Side-chain requirements for a minibinder against an Ascaridoidea guanylate cyclase

The site on this guanylate cyclase from Ascaridoidea posed two chemical problems at once. An exposed β-strand edge offered backbone groups that needed hydrogen-bond partners, while the adjoining sheet presented nonpolar side chains bordered by lysines and arginines. An 81-residue minibinder had to pair with the edge and cover the sheet in a single pose. All structures and effects described here were computed, and none was measured experimentally.

Target sequence, possibly a single domain of the protein: MNEKNIGQMRTLEHGNVNRFVGLVLDAPMYLVVWKFCSRGSLQDVIQAGKIQIDGFFAYCLMRDIVDGLNALHSSAVGYHGMLTSANCLIDERWQLKISNFGLHFLRRLKKPTDDDLLWTAPELLRDSTLGGSKSGDIYSFAIICSELMCLTPPWNLGERKEQSAGELNSVFS

Starting binder: MDEDKLIESLSSLLADDEDFNLKFQADSLDNVIILEISLSDDGKKYNVEIYFPSKDAKESFTAKTPKSALKKILKIIKKRS

In the starting model, binder K23, Q25 and D27 in the first strand formed backbone hydrogen bonds with target F36, W34 and V32, respectively. The binder's first helix lay over target V21, its second helix reached target V24, M29 and L31, and the loop after its first strand approached target Y30 and K110. Each variant carried one or more binder mutations and was compared with the incumbent, the best design up to that point.

The first variant combined S28T and D30E in the binder loop, where S28 had hydrogen-bonded to the backbone of target Y30 and D30 had formed a salt bridge with target K110. It was predicted to bind better and became the incumbent. T28 only grazed target Y30, L31 and K110, and E30 made no stable contact, while binder I77 gained packing against target M29. The contacts did not readily explain the gain, and neither mutation could be credited separately.

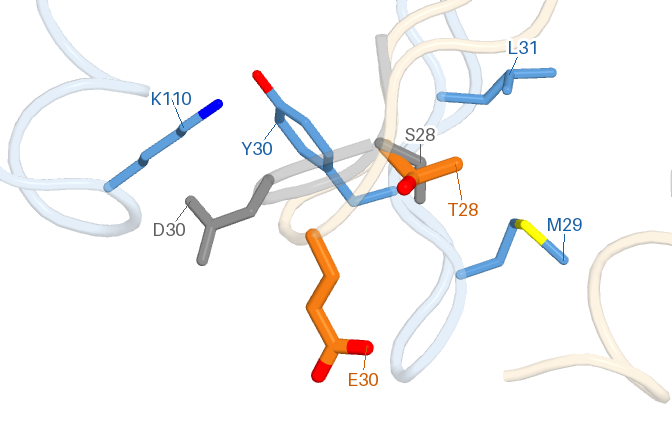
S28T and D30E near target M29, Y30, L31 and K110, with old side chains in gray, new ones in orange and target residues in blue. The close-ups each come from a single predicted structure, whose polar contacts are dashed; the discussion ignores those that don't recur across predictions.

L29P replaced a loop leucine that rested against target Y30 and L109. The mutation was predicted to be neutral and was not kept. Proline retained the Y30 contact and exchanged L109 for target M29, suggesting that the loop could trade one nonpolar contact for another.

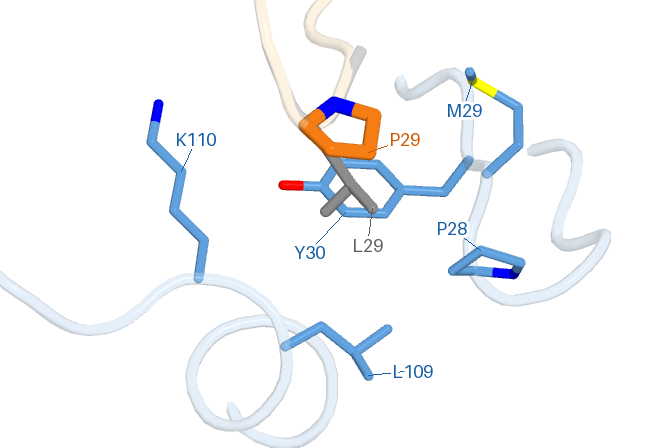
L29P with target P28, M29, Y30, L109 and K110.

L6S and F24T were introduced together. In the first helix, L6 had covered target V21, G22 and V33, and from the first strand F24 had contacted target V21, V33 and W34. Predicted affinity was far lower, and no reliable binding pose was obtained. Two small hydroxyl-bearing side chains probably left this hydrophobic patch poorly covered, although their separate contributions were not resolved.

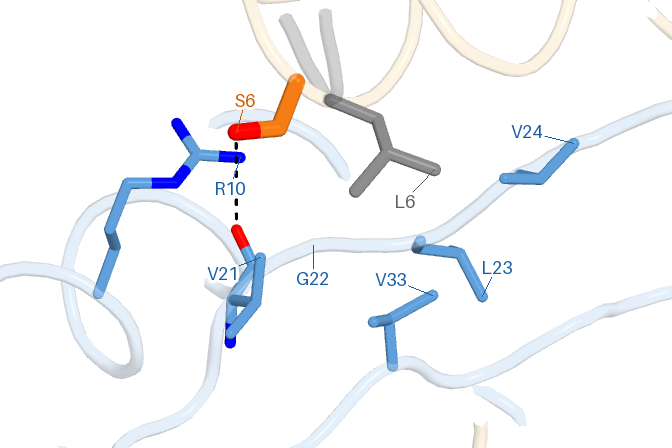
L6S with target R10, V21, G22, L23, V24 and V33.

L13E placed a carboxylate in the first helix, where leucine had touched target V21. Predicted affinity was essentially unchanged, and the incumbent stayed. E13 still contacted V21 and added packing and a salt bridge with target R19. An ion pair at the rim of an interface may do little more than repay the cost of removing water from its charges.

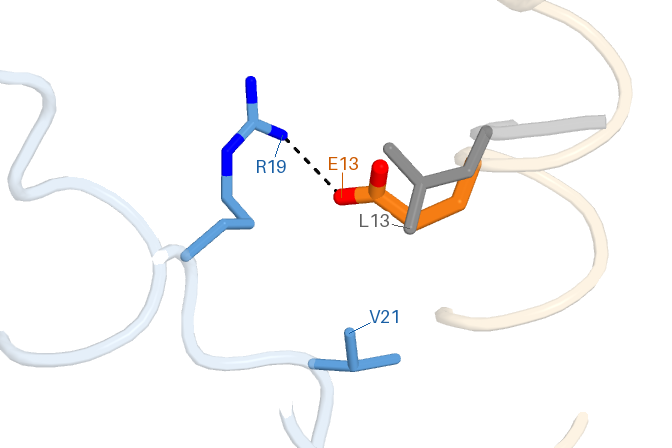
L13E beside target R19 and V21.

The next variant paired L29W with K78M. Binder L29 had contacted target Y30 and L109, and K78, in the second helix, lay against target M29. The pair was predicted to neither strengthen nor weaken binding appreciably and was set aside. W29 added packing on target K110 and a hydrogen bond to the backbone of target P28, which M78 also reached. Binder S9, L10 and I77 lost packing contacts, however, which may have offset these additions.

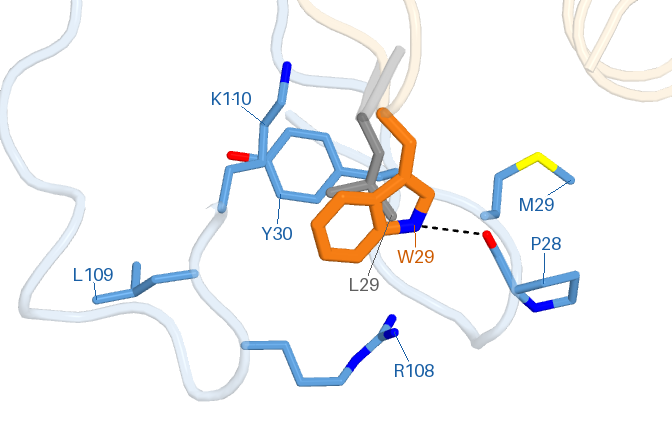
L29W with target P28, M29, Y30, R108, L109 and K110.

L13F substituted an aromatic ring for the leucine next to target V21. This variant was predicted to bind about as well as the incumbent, which was retained. F13 touched target R19 and K35 as well as V21. Taken with L13E, the result suggested a permissive peripheral position where extra contact counted for little.

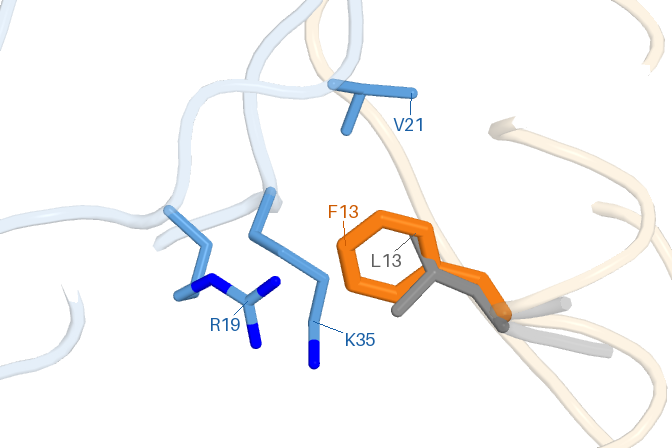
L13F with target R19, V21 and K35.

A26D altered an alanine in the pairing strand whose methyl group sat against target L31. It was predicted to be strongly deleterious, and the complex could not be modelled with confidence. Aspartate probably forced a larger, charged group against a nonpolar surface, directly between two residues that hydrogen-bonded to the target strand.

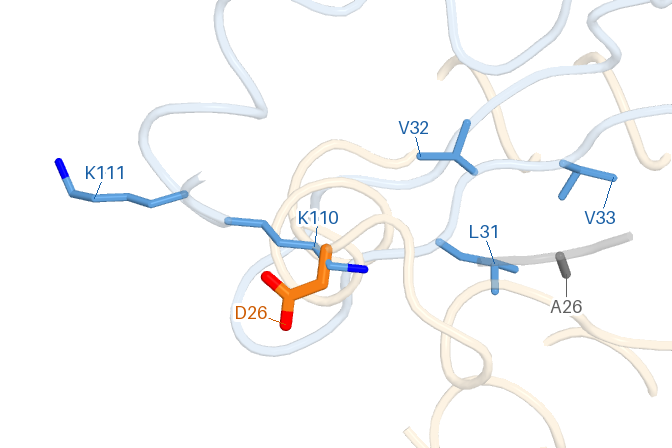
A26D, overlaid on the incumbent's pose, with target L31, V32, V33, K110 and K111.

S9V changed a first-helix serine that touched target V21 and hydrogen-bonded to both its backbone and target R10. The variant was predicted to bind worse. Valine made only marginal contact with either residue, and binder L6 lost its packing on target V33. A β-branched side chain may have fitted poorly at this close approach and displaced the helix.

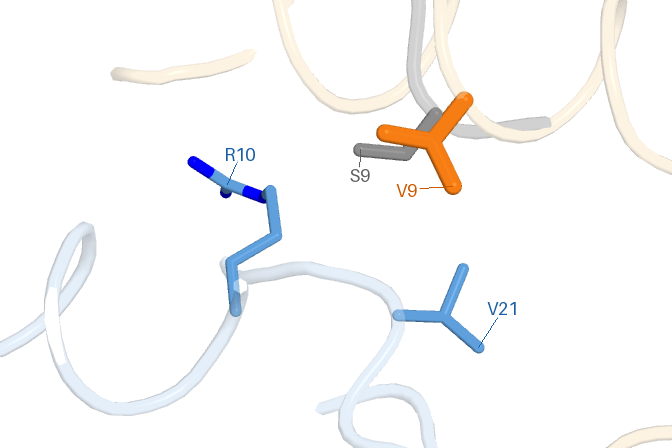
S9V next to target R10 and V21.

A26S added only a hydroxyl to the alanine facing target L31. Predicted affinity was much lower. S26 hydrogen-bonded to the backbone of target V32 but no longer packed against L31. As with aspartate, the likely cause was a polar group at a site suited to a methyl, and the new hydrogen bond did not compensate.

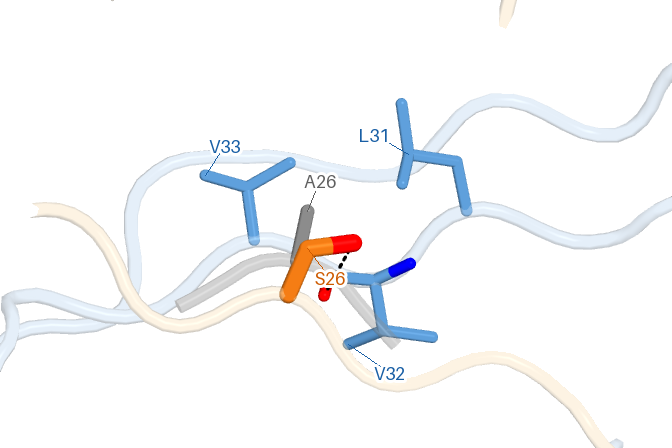
A26S with target L31, V32 and V33.

F24L exchanged the strand phenylalanine, which contacted target V21, V33 and W34, for a smaller aliphatic residue. The mutation was predicted to strengthen binding, and this variant became the incumbent, carrying S28T and D30E with it. L24 packed against target V33 and K35, and nearby binder L22 also gained contact with K35. Leucine may have preserved hydrophobic cover while letting the paired strands settle together more comfortably than the rigid ring allowed.

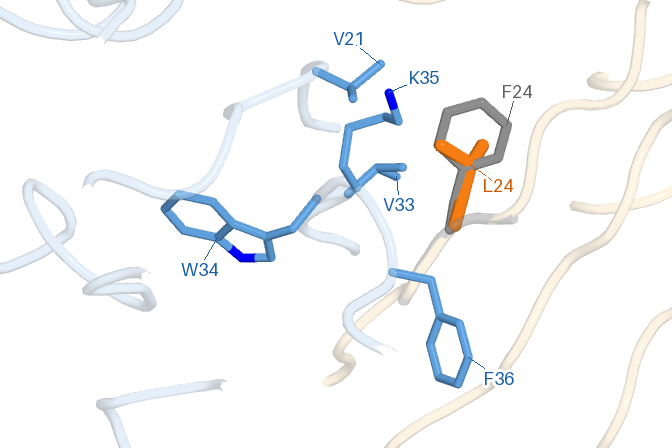
F24L with target V21, V33, W34, K35 and F36.

L24F restored the ring in place of the leucine touching target V33 and K35. It was accompanied by E49Q, at a third-strand position without stable target contact. The combination was expected to reduce affinity, so L24 was kept. F24 regained target V21, but binder L22 lost target K35, and Q49 remained off the interface. Given the preceding result, the return of phenylalanine was the more likely cause.

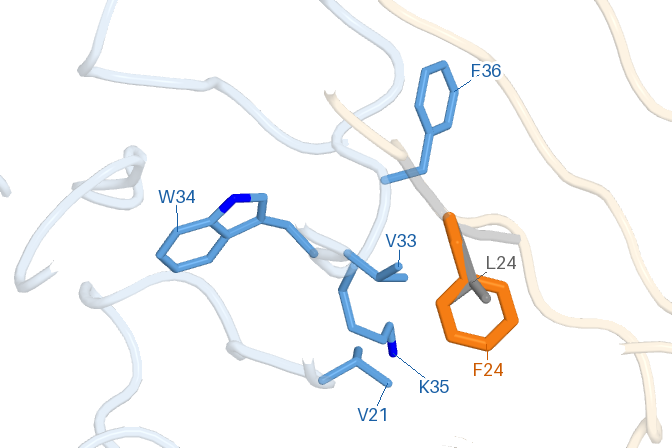
L24F with target V21, V33, W34, K35 and F36.

L29P was then examined together with S81N. In this incumbent, L29 packed on target Y30 and L109 and made a backbone hydrogen bond to target K110, while the C-terminal S81 had no persistent contact. Predicted affinity stayed about level, and neither mutation was adopted. P29 kept Y30 and the hydrogen bond and again swapped L109 for target M29, which N81 only brushed. The loop apparently accommodated proline in both backgrounds.

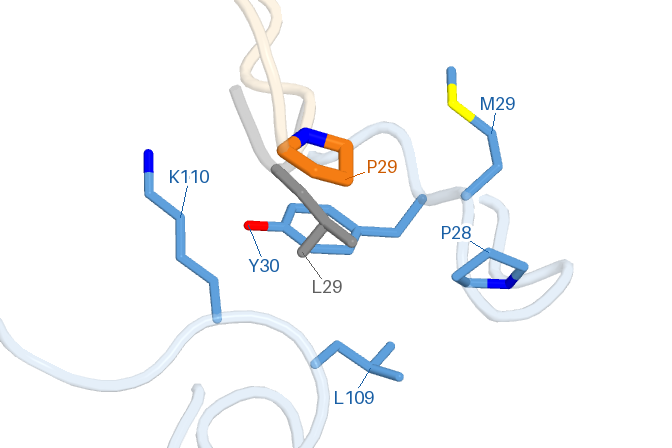
L29P in the incumbent carrying L24, with target P28, M29, Y30, L109 and K110.

I34L moved the side-chain branch of a second-strand residue that rested on target F36. The change was predicted to be neutral and was not carried forward. Leucine made the same contact, and binder Q25 also came against F36. Either aliphatic isomer seemed adequate to cover the ring.

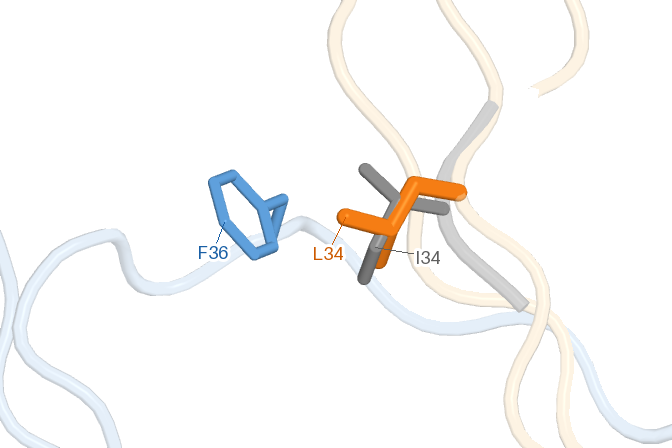
I34L beside target F36.

D2L and A26E were combined in another variant. Binder D2, early in the first helix, had touched target L23, and A26 had contacted target L31. The pair was predicted to weaken binding severely and yielded no dependable pose. The effect of D2L was not isolated, but the aspartate and serine results pointed to the polar, bulkier glutamate at position 26 as the probable cause.

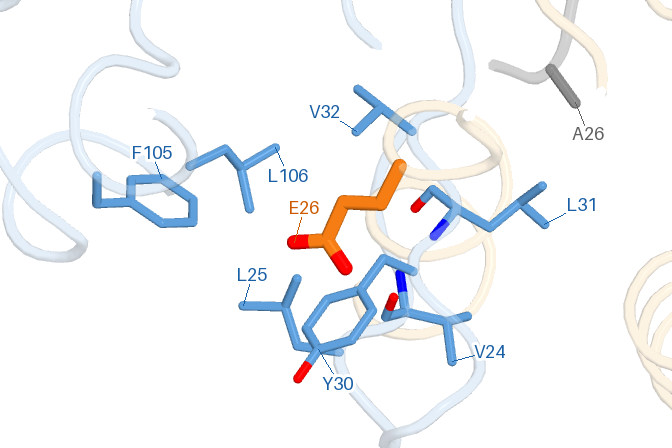
A26E, overlaid on the incumbent's pose, with target V24, L25, Y30, L31, V32, F105 and L106.

E36A and E49Q removed negative charges from the binder's second and third strands, at positions with no lasting target contact. No appreciable change in affinity was predicted, and the incumbent stood. Neither new residue engaged the target. This supported the view that phenylalanine, rather than E49Q, had accounted for the earlier predicted loss.

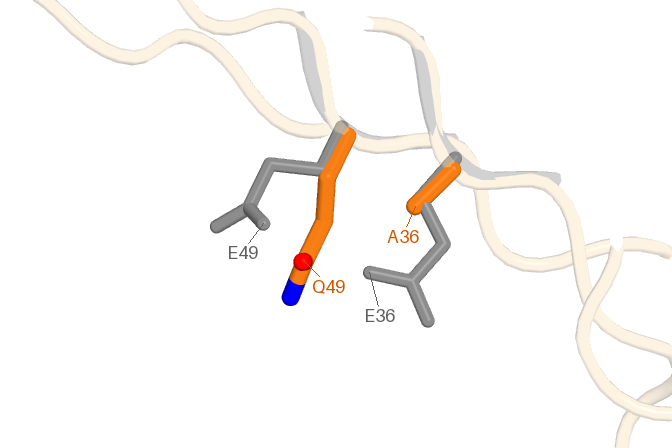
E36A and E49Q, with no target residue close enough to be drawn.

S9A removed the hydroxyl from the serine that touched target V21 and hydrogen-bonded to its backbone. The variant was predicted to bind comparably, and serine was retained. A9 lost the hydrogen bond and only skimmed V21. The bond therefore appeared dispensable, and the predicted penalty for valine more plausibly reflected its size and branching.

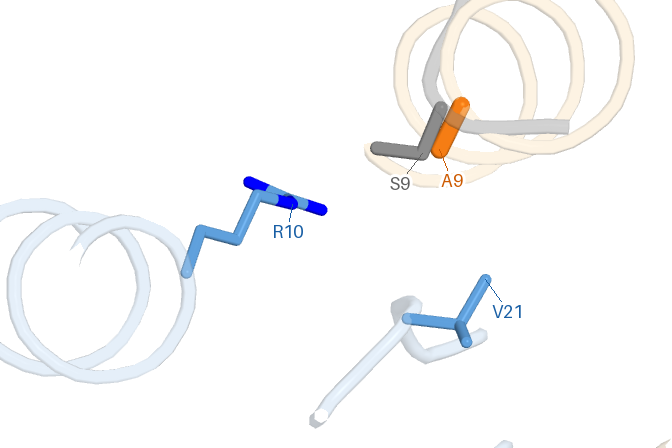
S9A next to target R10 and V21.

L29K introduced a positive charge where leucine had packed on target Y30 and L109 and bonded through its backbone to target K110. It was predicted to be neutral and did not replace the incumbent. K29 lay against Y30 and hydrogen-bonded to the backbone of L109. Its methylene chain probably supplied the contact with Y30 that leucine, proline and tryptophan had also made.

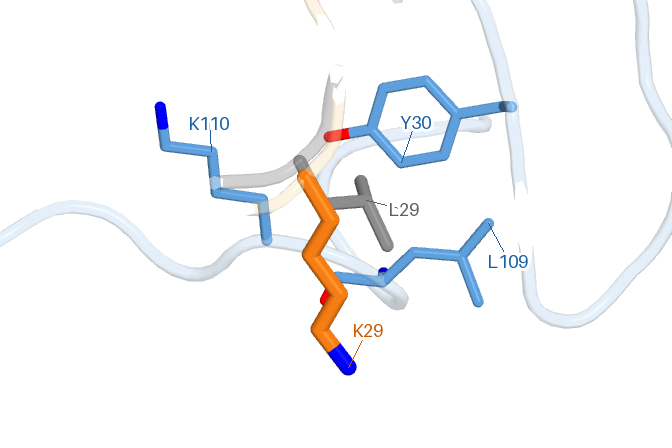
L29K with target Y30, L109 and K110.

The best design overall was the F24L variant, which also carried S28T and D30E. It was predicted to bind far better than the starting design, and its interface was modelled with confidence.

Final binder: MDEDKLIESLSSLLADDEDFNLKLQADTLENVIILEISLSDDGKKYNVEIYFPSKDAKESFTAKTPKSALKKILKIIKKRS

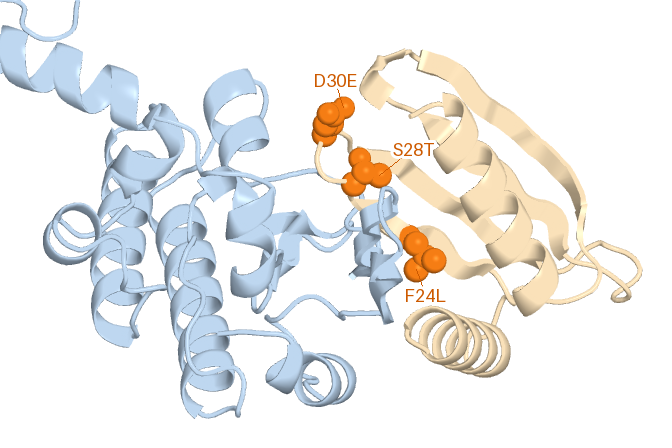
The final complex, with the target in pale blue, the binder in pale orange and the side chains that differ from the start as orange spheres.

The predictions favored a binder that paired its backbone at K23, Q25 and D27 with target F36, W34 and V32 and placed well-fitted nonpolar side chains alongside. Binder position 26 called for alanine against target L31, since every polar replacement came with a large predicted loss. Position 24 favored leucine over phenylalanine against target V33 and K35, with binder L6 covering target V21, G22 and V33. Position 9 suited a small residue, either serine or alanine, and position 34 accepted isoleucine or leucine against target F36. Binder L74, I77 and K78 completed the cover over target V24, M29 and L31. In the loop, T28 and E30 were favored as a pair, although neither made a firm contact.

Binder positions 13 and 29 tolerated varied chemistry, and added salt bridges, hydrogen bonds or aromatic bulk there brought no predicted benefit. The changes the predictions argued against were polar or charged groups at position 26, valine at position 9, and the joint replacement of the hydrophobic residues at positions 6 and 24 with small polar ones.